# Minibinder mutations against anthocyanidin 3-O-glucosyltransferase

The binder covered a largely hydrophobic surface of helices and strands on an anthocyanidin 3-O-glucosyltransferase from fabids, modelled from what may be one domain. All structures and binding effects here were computed, and none was measured.

Target sequence: MTETKKLHVALFPWLAFGHTIPYLKVAKHIAQKGHKISFISTPRNIQRLPKIPPNLSSKIHFISLPLPQVDNLPPDAEATMDIPTNKIPYLKIAYDGLKEPLFQFLKTSAPDWIIYDFAAYWLPPITSDLGISSAFFSIFSAWTMAFLASSSSAMINGDDERTRPEDFTVPPKWVPFPSKVAYRIHEAKRAFEHFEVNDSGLSDMYRLGTVCAVDVLAVRAASS

Starting binder, 63 residues: MRPRRVKIPRISSDDDPETAEELFEILLDFMEEVLEEEPDPGAVFVIQLTSPNGYYAVVLVDD

The predicted pose of the binder on its target:
């Protein structure tokens, strides 16, 4: 049939298996099209991945980046499932420490594309400087994003008028139509934690807002 | 509930976006597989591609 260019695609998921497993499935789909994969994670997480079907194993290369040691993170912890929730900010500090080794890998390997997750908010300037194309791939509900942020400014600068968990139990003012999507109070408390600066020095919403350029409200209005 | 696709492509008229479209199609096929296996009325996948030749963004909305 028509020949297509063979690509080298890198994938760099967040250190949660709820993110890593979907990224591996994406890698398999890309490899099935004949492309080369560099799947980038930490040594222990790579060891715990499902086995690759034999027909894809020559195309999927695992790139192991040792996770740096950080205070308050158990030394063998490499995924969110290895630690209690209150330690996740330290896992994010360790993850941010992968910036330099990832830069060196990208510089030397020069993939055509890197697929990355919300936590690597620092990655787009690196890929721009190296001339590497990038794909932000998120598995978040757009309703969640519409409720949590009105704009990149609100996500980054904390300009959101919602300052208490109770403010998330009603649709926000920028939702232009009636919506059944609103949090119960216990869910609202957990959602509000994503807006707070945690011990990593950043909020989860800051990380997301830094990489996501999609105006969810504009997309939603167009789909109506 | 059926998933539906919302596309906001941005393509430079001077470019050949063939490699971006190849990756985008692969990611879309994967997203369709996920939505067929576990429908979620509130789920939306965000695919945001950035290349030296252009910028693409597509959001799928599952109504």
């Amino acid at each position: 049939m028509t020949e297509t260019k063979k690509l080298h695609v890198a994938l760099f998921p967040w250190l949660a298996f709820g993110h890593t497993i979907p990224y591996l499935k994406v890698a398999k789909h890309i490899a099935q099209k004949g492309h080369k994969i560099s799947f980038i994670s930490t040594p222990r997480n790579i060891q715990r991945l499902p086995k690759i079907p034999p027909n894809l194993s020559s195309k999927i290369h695992f790139i192991s980046l040792p996770l740096p040691q950080v205070d308050n993170l158990p030394p063998d912890a490499e995924a969110t499932m290895d630690i209690p929730t209150n330690k996740i900010p330290y896992l994010k500090i360790a993850y941010d420490g992968l910036k330099e080794p990832l830069f060196q890998f990208l510089k030397t390997s020069a993939p055509d594309w890197i697929i990355y997750d919300f936590a690597a908010y620092w990655l787009p300037p690196i890929t721009s400087d190296l001339g590497i194309s990038s794909a932000f791939f998120s598995i978040f509900s757009a309703w969640t994003m519409a409720f949590l942020a009105s704009s990149s400014s609100a996500m980054i600068n904390g300009d959101d008028e919602r300052t208490r968990p109770e403010d998330f139990t009603v649709p926000p003012k920028w939702v232009p139509f009636p919506s059944k999507v609103a949090y119960r109070i216990h869910e609202a408390k957990r959602a509000f934690e994503h807006f707070e600066v945690n011990d990593s020095g950043l909020s989860d919403m800051y990380r997301l807002g830094t990489v996501c350029a999609v105006d969810v409200l504009a997309v939603r209005a167009a789909s109506s | 509930m059926r998933p539906r696709r919302v596309k906001i492509p941005r393509i430079s008229s001077d470019d050949d976006p063939e490699t971006a479209e190849e990756l985008f199609e692969i990611l879309l096929d994967f997203m369709e597989e996920v939505l067929e296996e576990e429908p979620d009325p509130g789920a939306v996948f965000v695919i945001q591609l950035t290349s030296p030749n252009g910028y693409y963004a597509v959001v799928l909305v599952d109504d």

Each candidate carried mutations in the binder and was compared with the reference, the best design up to that point.

## 1. I8W and L23W

Loop residue I8 rested on target V219, and helix residue L23 on target I30 and W113. Against the reference, predicted binding was far worse. No reliable pose emerged, perhaps because tryptophan was too bulky for one or both sites.

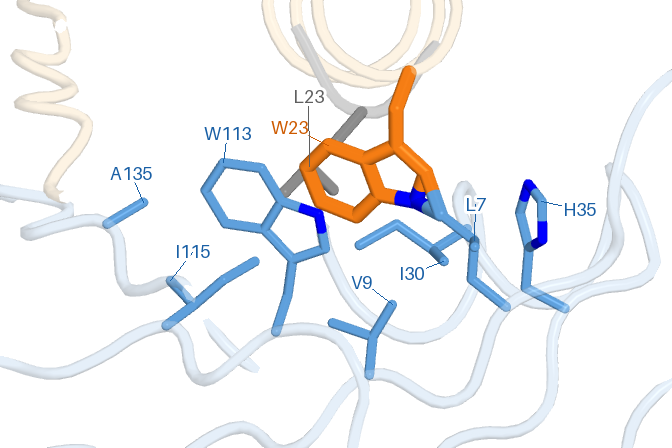
L23W near target I30 and W113, with the old side chain gray, the new one orange and target residues blue. The close-ups each come from a single predicted structure, whose polar contacts are dashed; the text goes by what most predictions agree on, which may be fewer bonds.

## 2. T19S, I47L, Q48K and D63S

T19 touched target L7, I47 lay against target F137, and D63 had no steady partner. Q48 packed on target F136 and A213 and hydrogen-bonded to the backbone of both and of V211. The predicted outlook was positive, and this candidate became the reference.

S19 added a hydrogen bond to target W113, L47 stayed on F137, and K48 kept the F136 and V211 bonds. The serine bond may have helped, though no mutation was tested alone.

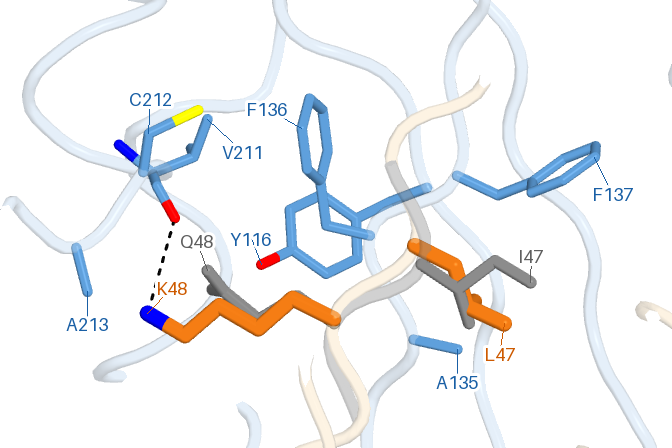
Q48K and I47L near target F136, F137 and V211.

## 3. R4I and I26F

R4 had no steady contact in this reference, while I26 sat among target H29, I30 and K33. Predicted binding went down sharply. The complex could not be modelled with confidence, and a rigid ring may have crowded the target helix.

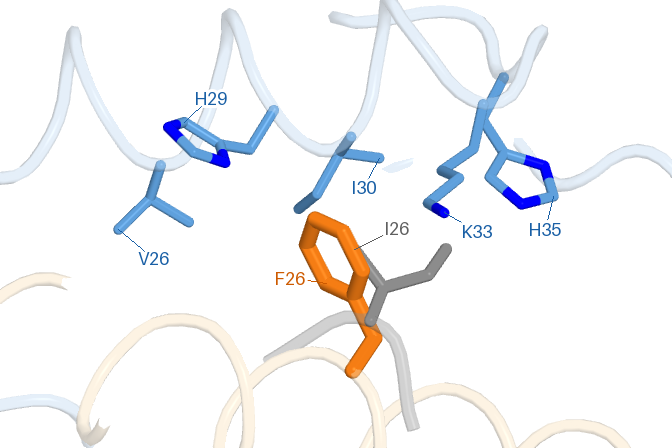
I26F near target H29, I30 and K33.

## 4. I26T and L47R

I26 met target H29, I30 and K33, and L47 met target F137. Modelled binding was severely impaired. No dependable pose was found, plausibly because arginine put a charge into a hydrophobic contact, although threonine may have contributed.

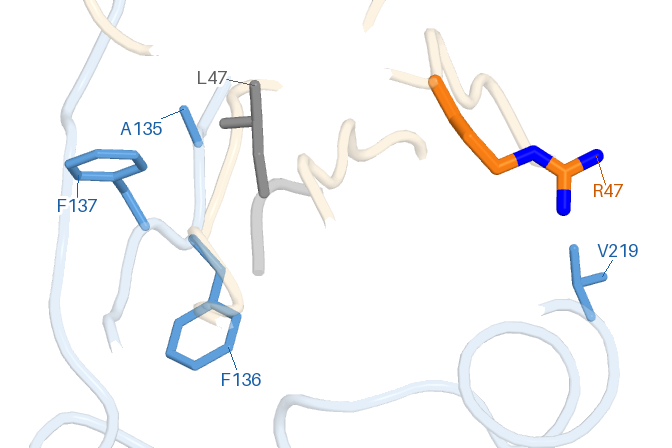
L47R near target A135 and F137, laid onto the reference's pose.

## 5. D16L and K48L

D16 formed a salt bridge with target K5, and K48 bonded to the backbone of target F136 and V211. The prediction was far worse than for the reference. The pose was uncertain. Leucine side chains can form neither a salt bridge nor a hydrogen bond, which may explain the loss.

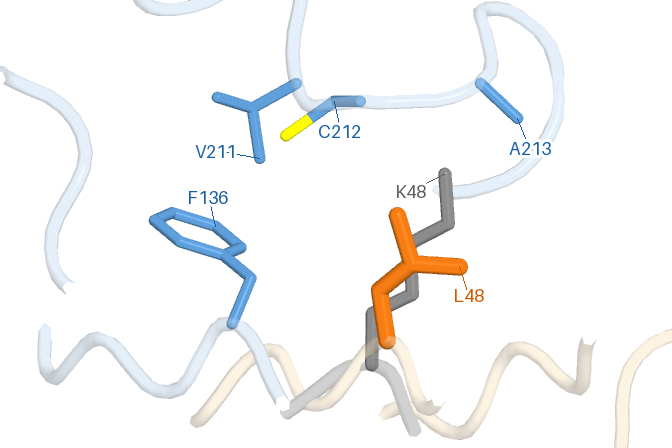
K48L near target F136 and V211.

## 6. A43L and V46Y

In the binder's first strand, A43 grazed target F140. V46 packed on target F136, F140 and M145 and paired with the S138 backbone. The computed outlook was favorable, making this the new reference.

Y46 kept those contacts and reached target C212, while L43 made only glancing contact. The larger ring probably filled the hydrophobic patch more fully, though the mutations were not separated.

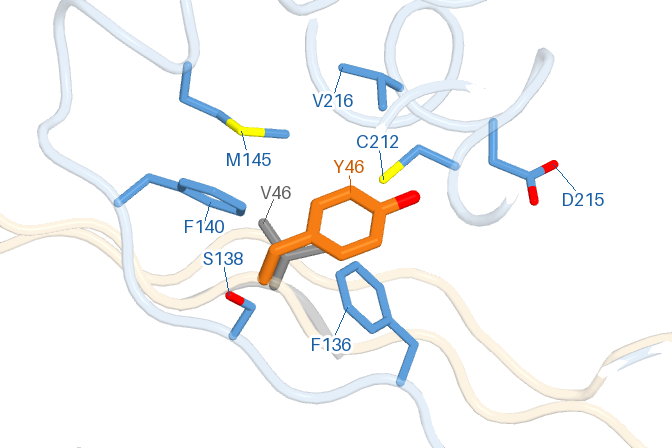
V46Y near target F136, F140, M145 and C212.

## 7. I26A and L49V

I26 lay against target H29, I30 and K33, and L49 against target W113 and A135. Predicted binding stayed about level, so the reference was kept.

A26 retained its neighbors, and V49 held W113 but lost A135. Binder L23 and L27 gained packing while D16 lost its salt bridge, so changes elsewhere may have balanced out.

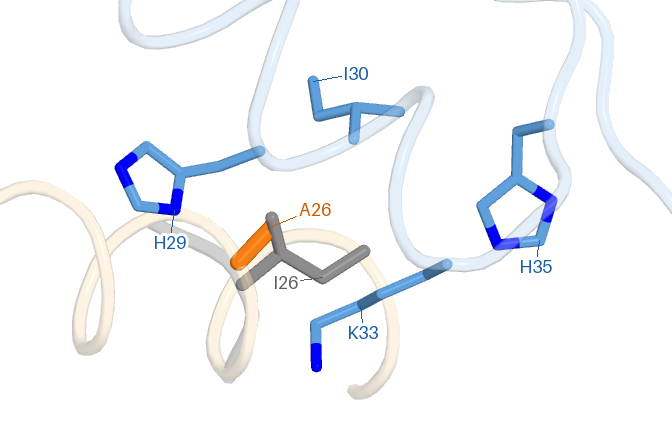
I26A near target H29, I30 and K33.

## 8. F30I and Y56F

F30 spanned target K25, V26, H29 and F137, and Y56 touched target W113. Binding was predicted to be greatly impaired.

The binder shifted, its I30 fell short of target F137, and F56 had no steady contact. The ring at 30 may have been needed to bridge the target's helix and strand, but the lost tyrosine hydroxyl could also have mattered.

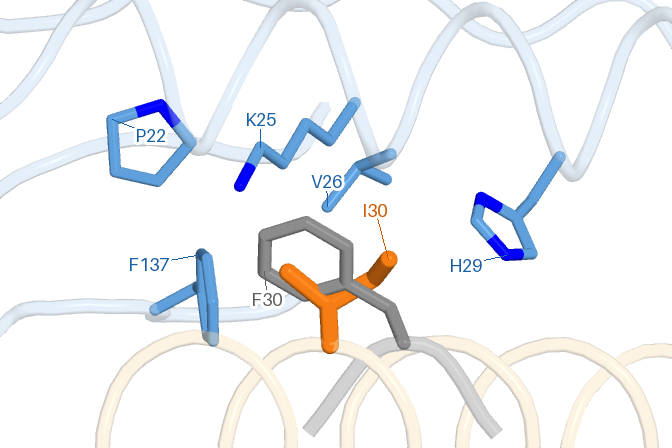
F30I near target K25, V26, H29 and F137.

## 9. L27D, V44L, L47Q and L49Y

L27 packed on target V26, L47 on target F137, and L49 on target W113 and A135. V44 paired with the target's F140 backbone and touched its A142 and M145. This candidate fared far worse than the reference in the prediction. It had no credible pose, probably because polar groups entered several hydrophobic contacts at once.

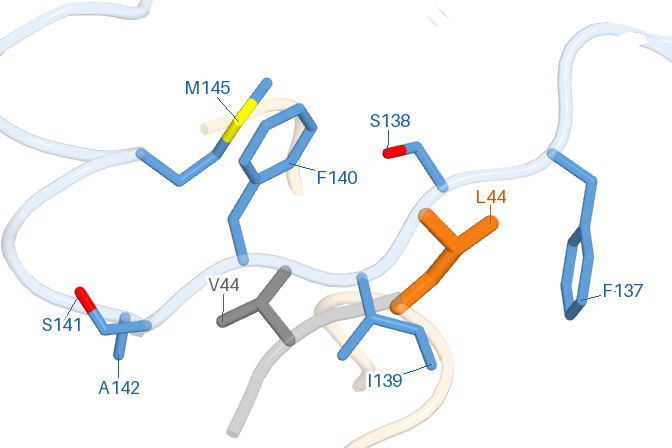
V44L near target F140, A142 and M145, laid onto the reference's pose.

## 10. I26L and L60E

I26 contacted target H29, I30 and K33, and L60, in the second strand, covered target M145. The predicted outlook was negative.

L26 kept I30 and K33 and made a backbone hydrogen bond to H29. E60 left M145 for a salt bridge with target R220, which may have been poor compensation for hydrophobic packing.

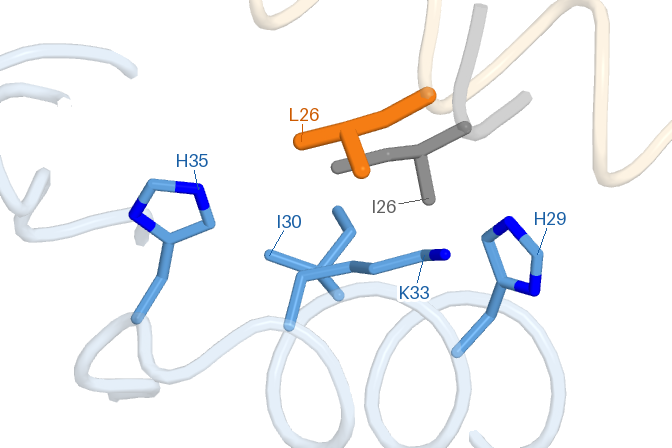
I26L near target H29, I30 and K33.

## 11. L47Y and T50Y

L47 rested on target F137, and T50 paired with the backbone of target S134. Computed binding dropped steeply.

Both tyrosines kept those contacts, but the binder moved, and its G42 and V44 lost their backbone bonds to target A142 and F140. The added bulk may have pried the paired strands apart.

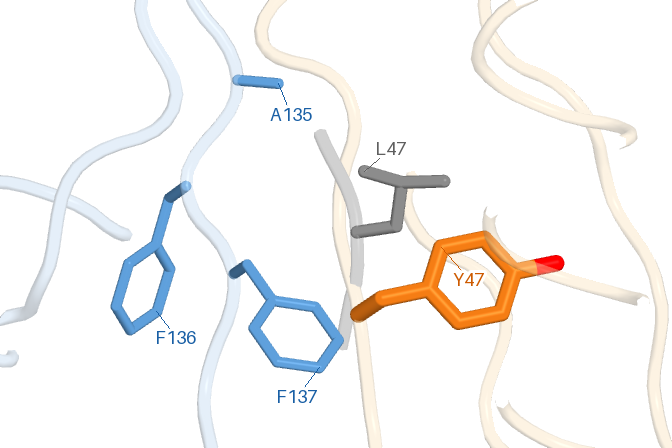
L47Y near target A135, F136 and F137.

## 12. E22Q, P41F, P52L and L60I

E22 hydrogen-bonded to target H35, and P41 grazed target A142. P52 packed on target G131 and I132 and bonded to S128, while L60 touched target M145. Predicted binding was heavily impaired.

Q22 added bonds to target T4 and K5, but F41, L52 and I60 had no steady contacts. The pose shifted, taking binder F30 and M31 off target F137. Replacing the prolines may have loosened the loops flanking the first strand.

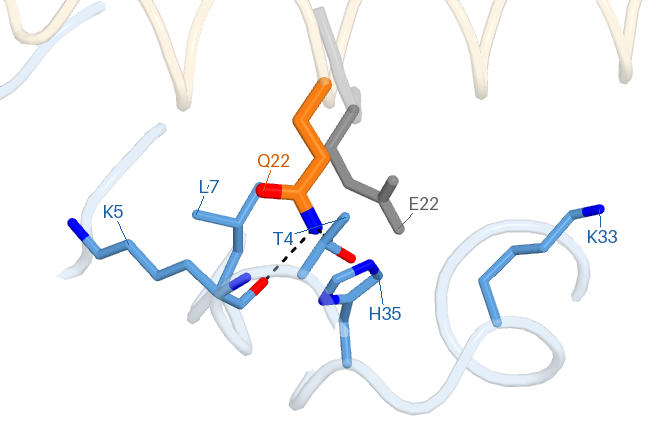
E22Q near target T4, K5, L7 and H35.

## 13. L27M and G42D

L27 touched target V26, and G42 made a backbone bond with target A142. The candidate was predicted to bind better than the reference and replaced it.

M27 reached target F137 as well as V26, D42 kept the backbone bond, and binder Y46 gained a bond to the target's A213 backbone. Methionine's length and flexibility plausibly suited the gap between helix and strand, though its share of the gain was unresolved.

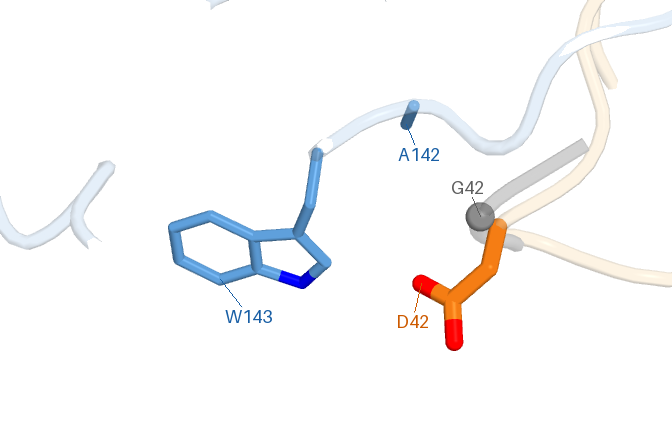
G42D near target A142 and W143.

## 14. F45V and D62N

F45 packed on target F137 and I139, and D62 had no steady partner. The modelled outlook was unfavorable.

V45 kept both neighbors, N62 brushed target A221 and A222, and binder L60 lost target M145. Valine probably buried less surface than phenylalanine, but the contacts gave no clear explanation.

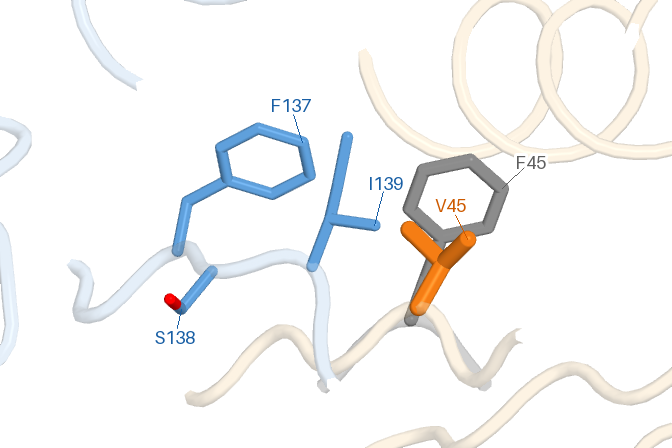
F45V near target F137 and I139.

## 15. I26L and L49M

I26 sat against target H29, I30 and K33, and L49 against target W113. Predicted binding went up, and both mutations entered the reference.

L26 bonded to H29 through the backbone and packed on I30, K33 and H35. M49 stayed on W113, and binder M27 reached target I115. Closer packing may have outweighed binder D16 nearing the like-charged target D112. I26L had also appeared in candidate 10, so its companion mutation seemed to matter.

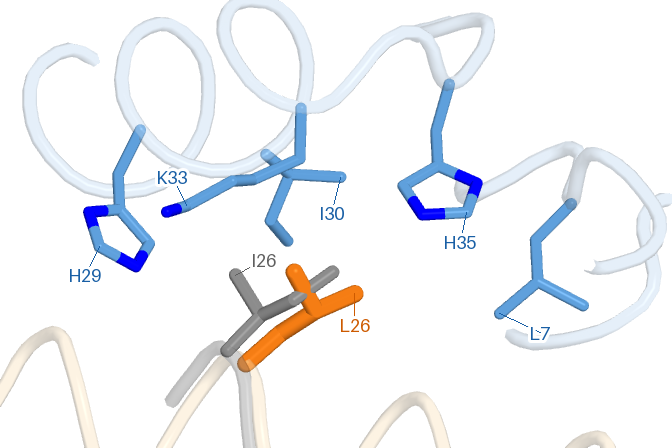
I26L near target H29, I30, K33 and H35.

## 16. L23F, F30I, L47F and L60F

L23 touched target W113, and F30 spanned target K25, V26, H29 and F137. L47 lay on target F137, and L60 on target M145 and V216. Computed binding was badly impaired.

F23 and F47 gained neighbors, but the binder shifted. Its I30 again missed target F137, F60 had no steady contact, and S19 and A20 left target W113. The new rings may have displaced the helix more than they anchored it.

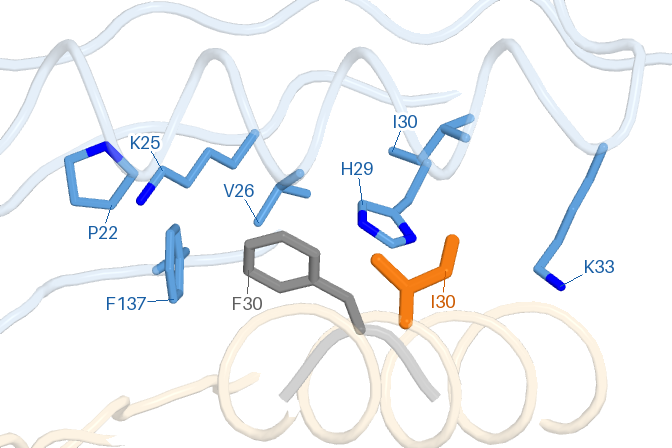
F30I near target V26, H29, I30 and F137.

## 17. T50V and S51G

T50 paired with the backbone of target S134, and S51 skimmed target S133. The prediction came out worse than for the reference.

Both contacts survived, but binder P52 lost its packing on target I132 and S133. Glycine may have made the strand's end too flexible, although valine's role was not isolated.

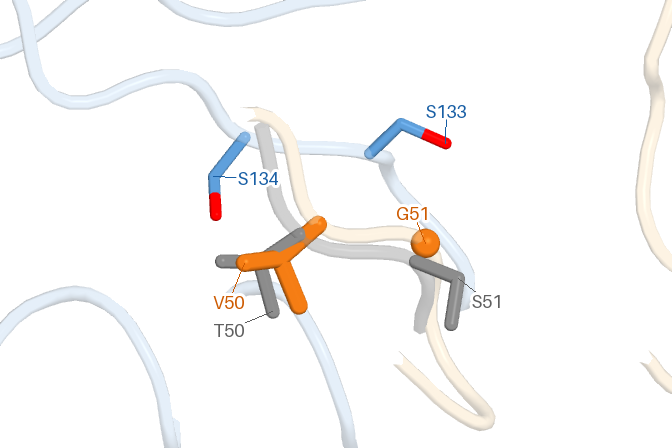
T50V and S51G near target S133 and S134.

## 18. D29E and L60E

D29 just reached target H29, and L60 packed on target M145 and V216. The predicted outlook was negative.

E29 formed a salt bridge with target K33, but E60 had no steady contact, and binder D62 lost its bridge to target R220. As in candidate 10, giving up the leucine's packing was a plausible cost.

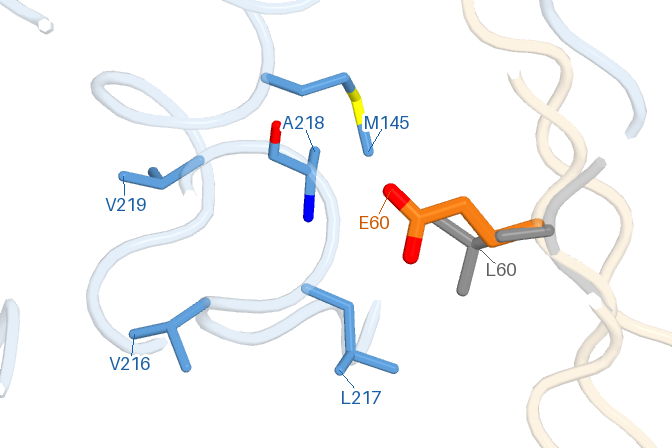
L60E near target M145 and V216.

## The resulting design

Candidate 15 was the best overall, with a confidently modelled interface and far better predicted binding than the start. It carried T19S, I26L, L27M, G42D, A43L, V46Y, I47L, Q48K, L49M and D63S.

Final sequence: MRPRRVKIPRISSDDDPESAEELFELMLDFMEEVLEEEPDPDLVFYLKMTSPNGYYAVVLVDS

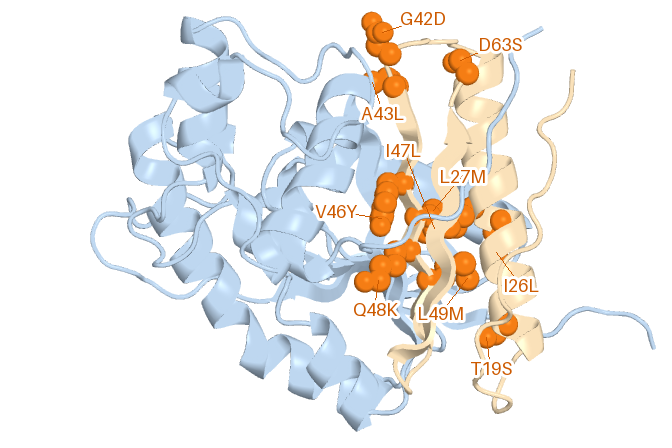
The final complex, with the target pale blue, the binder pale orange and side chains changed from the start as orange spheres.

## What the target wanted

The predictions favored a binder strand paired with the target's backbone, running from binder 42 to 50 opposite target A142 to S134. It suited aromatics at 45 and 46, leucine at 47, a hydrogen-bond donor at 48 and a moderately sized hydrophobic residue at 49.

On the binder helix, the models favored F30 and M27 reaching target F137, S19 and L23 against target W113, and an aliphatic residue at 26. P52 and L60 covered the edges of the site.

Candidates with rings at 23, 26 or 47, polar groups at 27 or 47, isoleucine at 30, or any tested replacement of L60 all lost predicted binding. Because mutations always came in groups, these were patterns rather than isolated effects. Extra salt bridges or contacts did not rescue candidates that gave up hydrophobic packing or shifted the pose.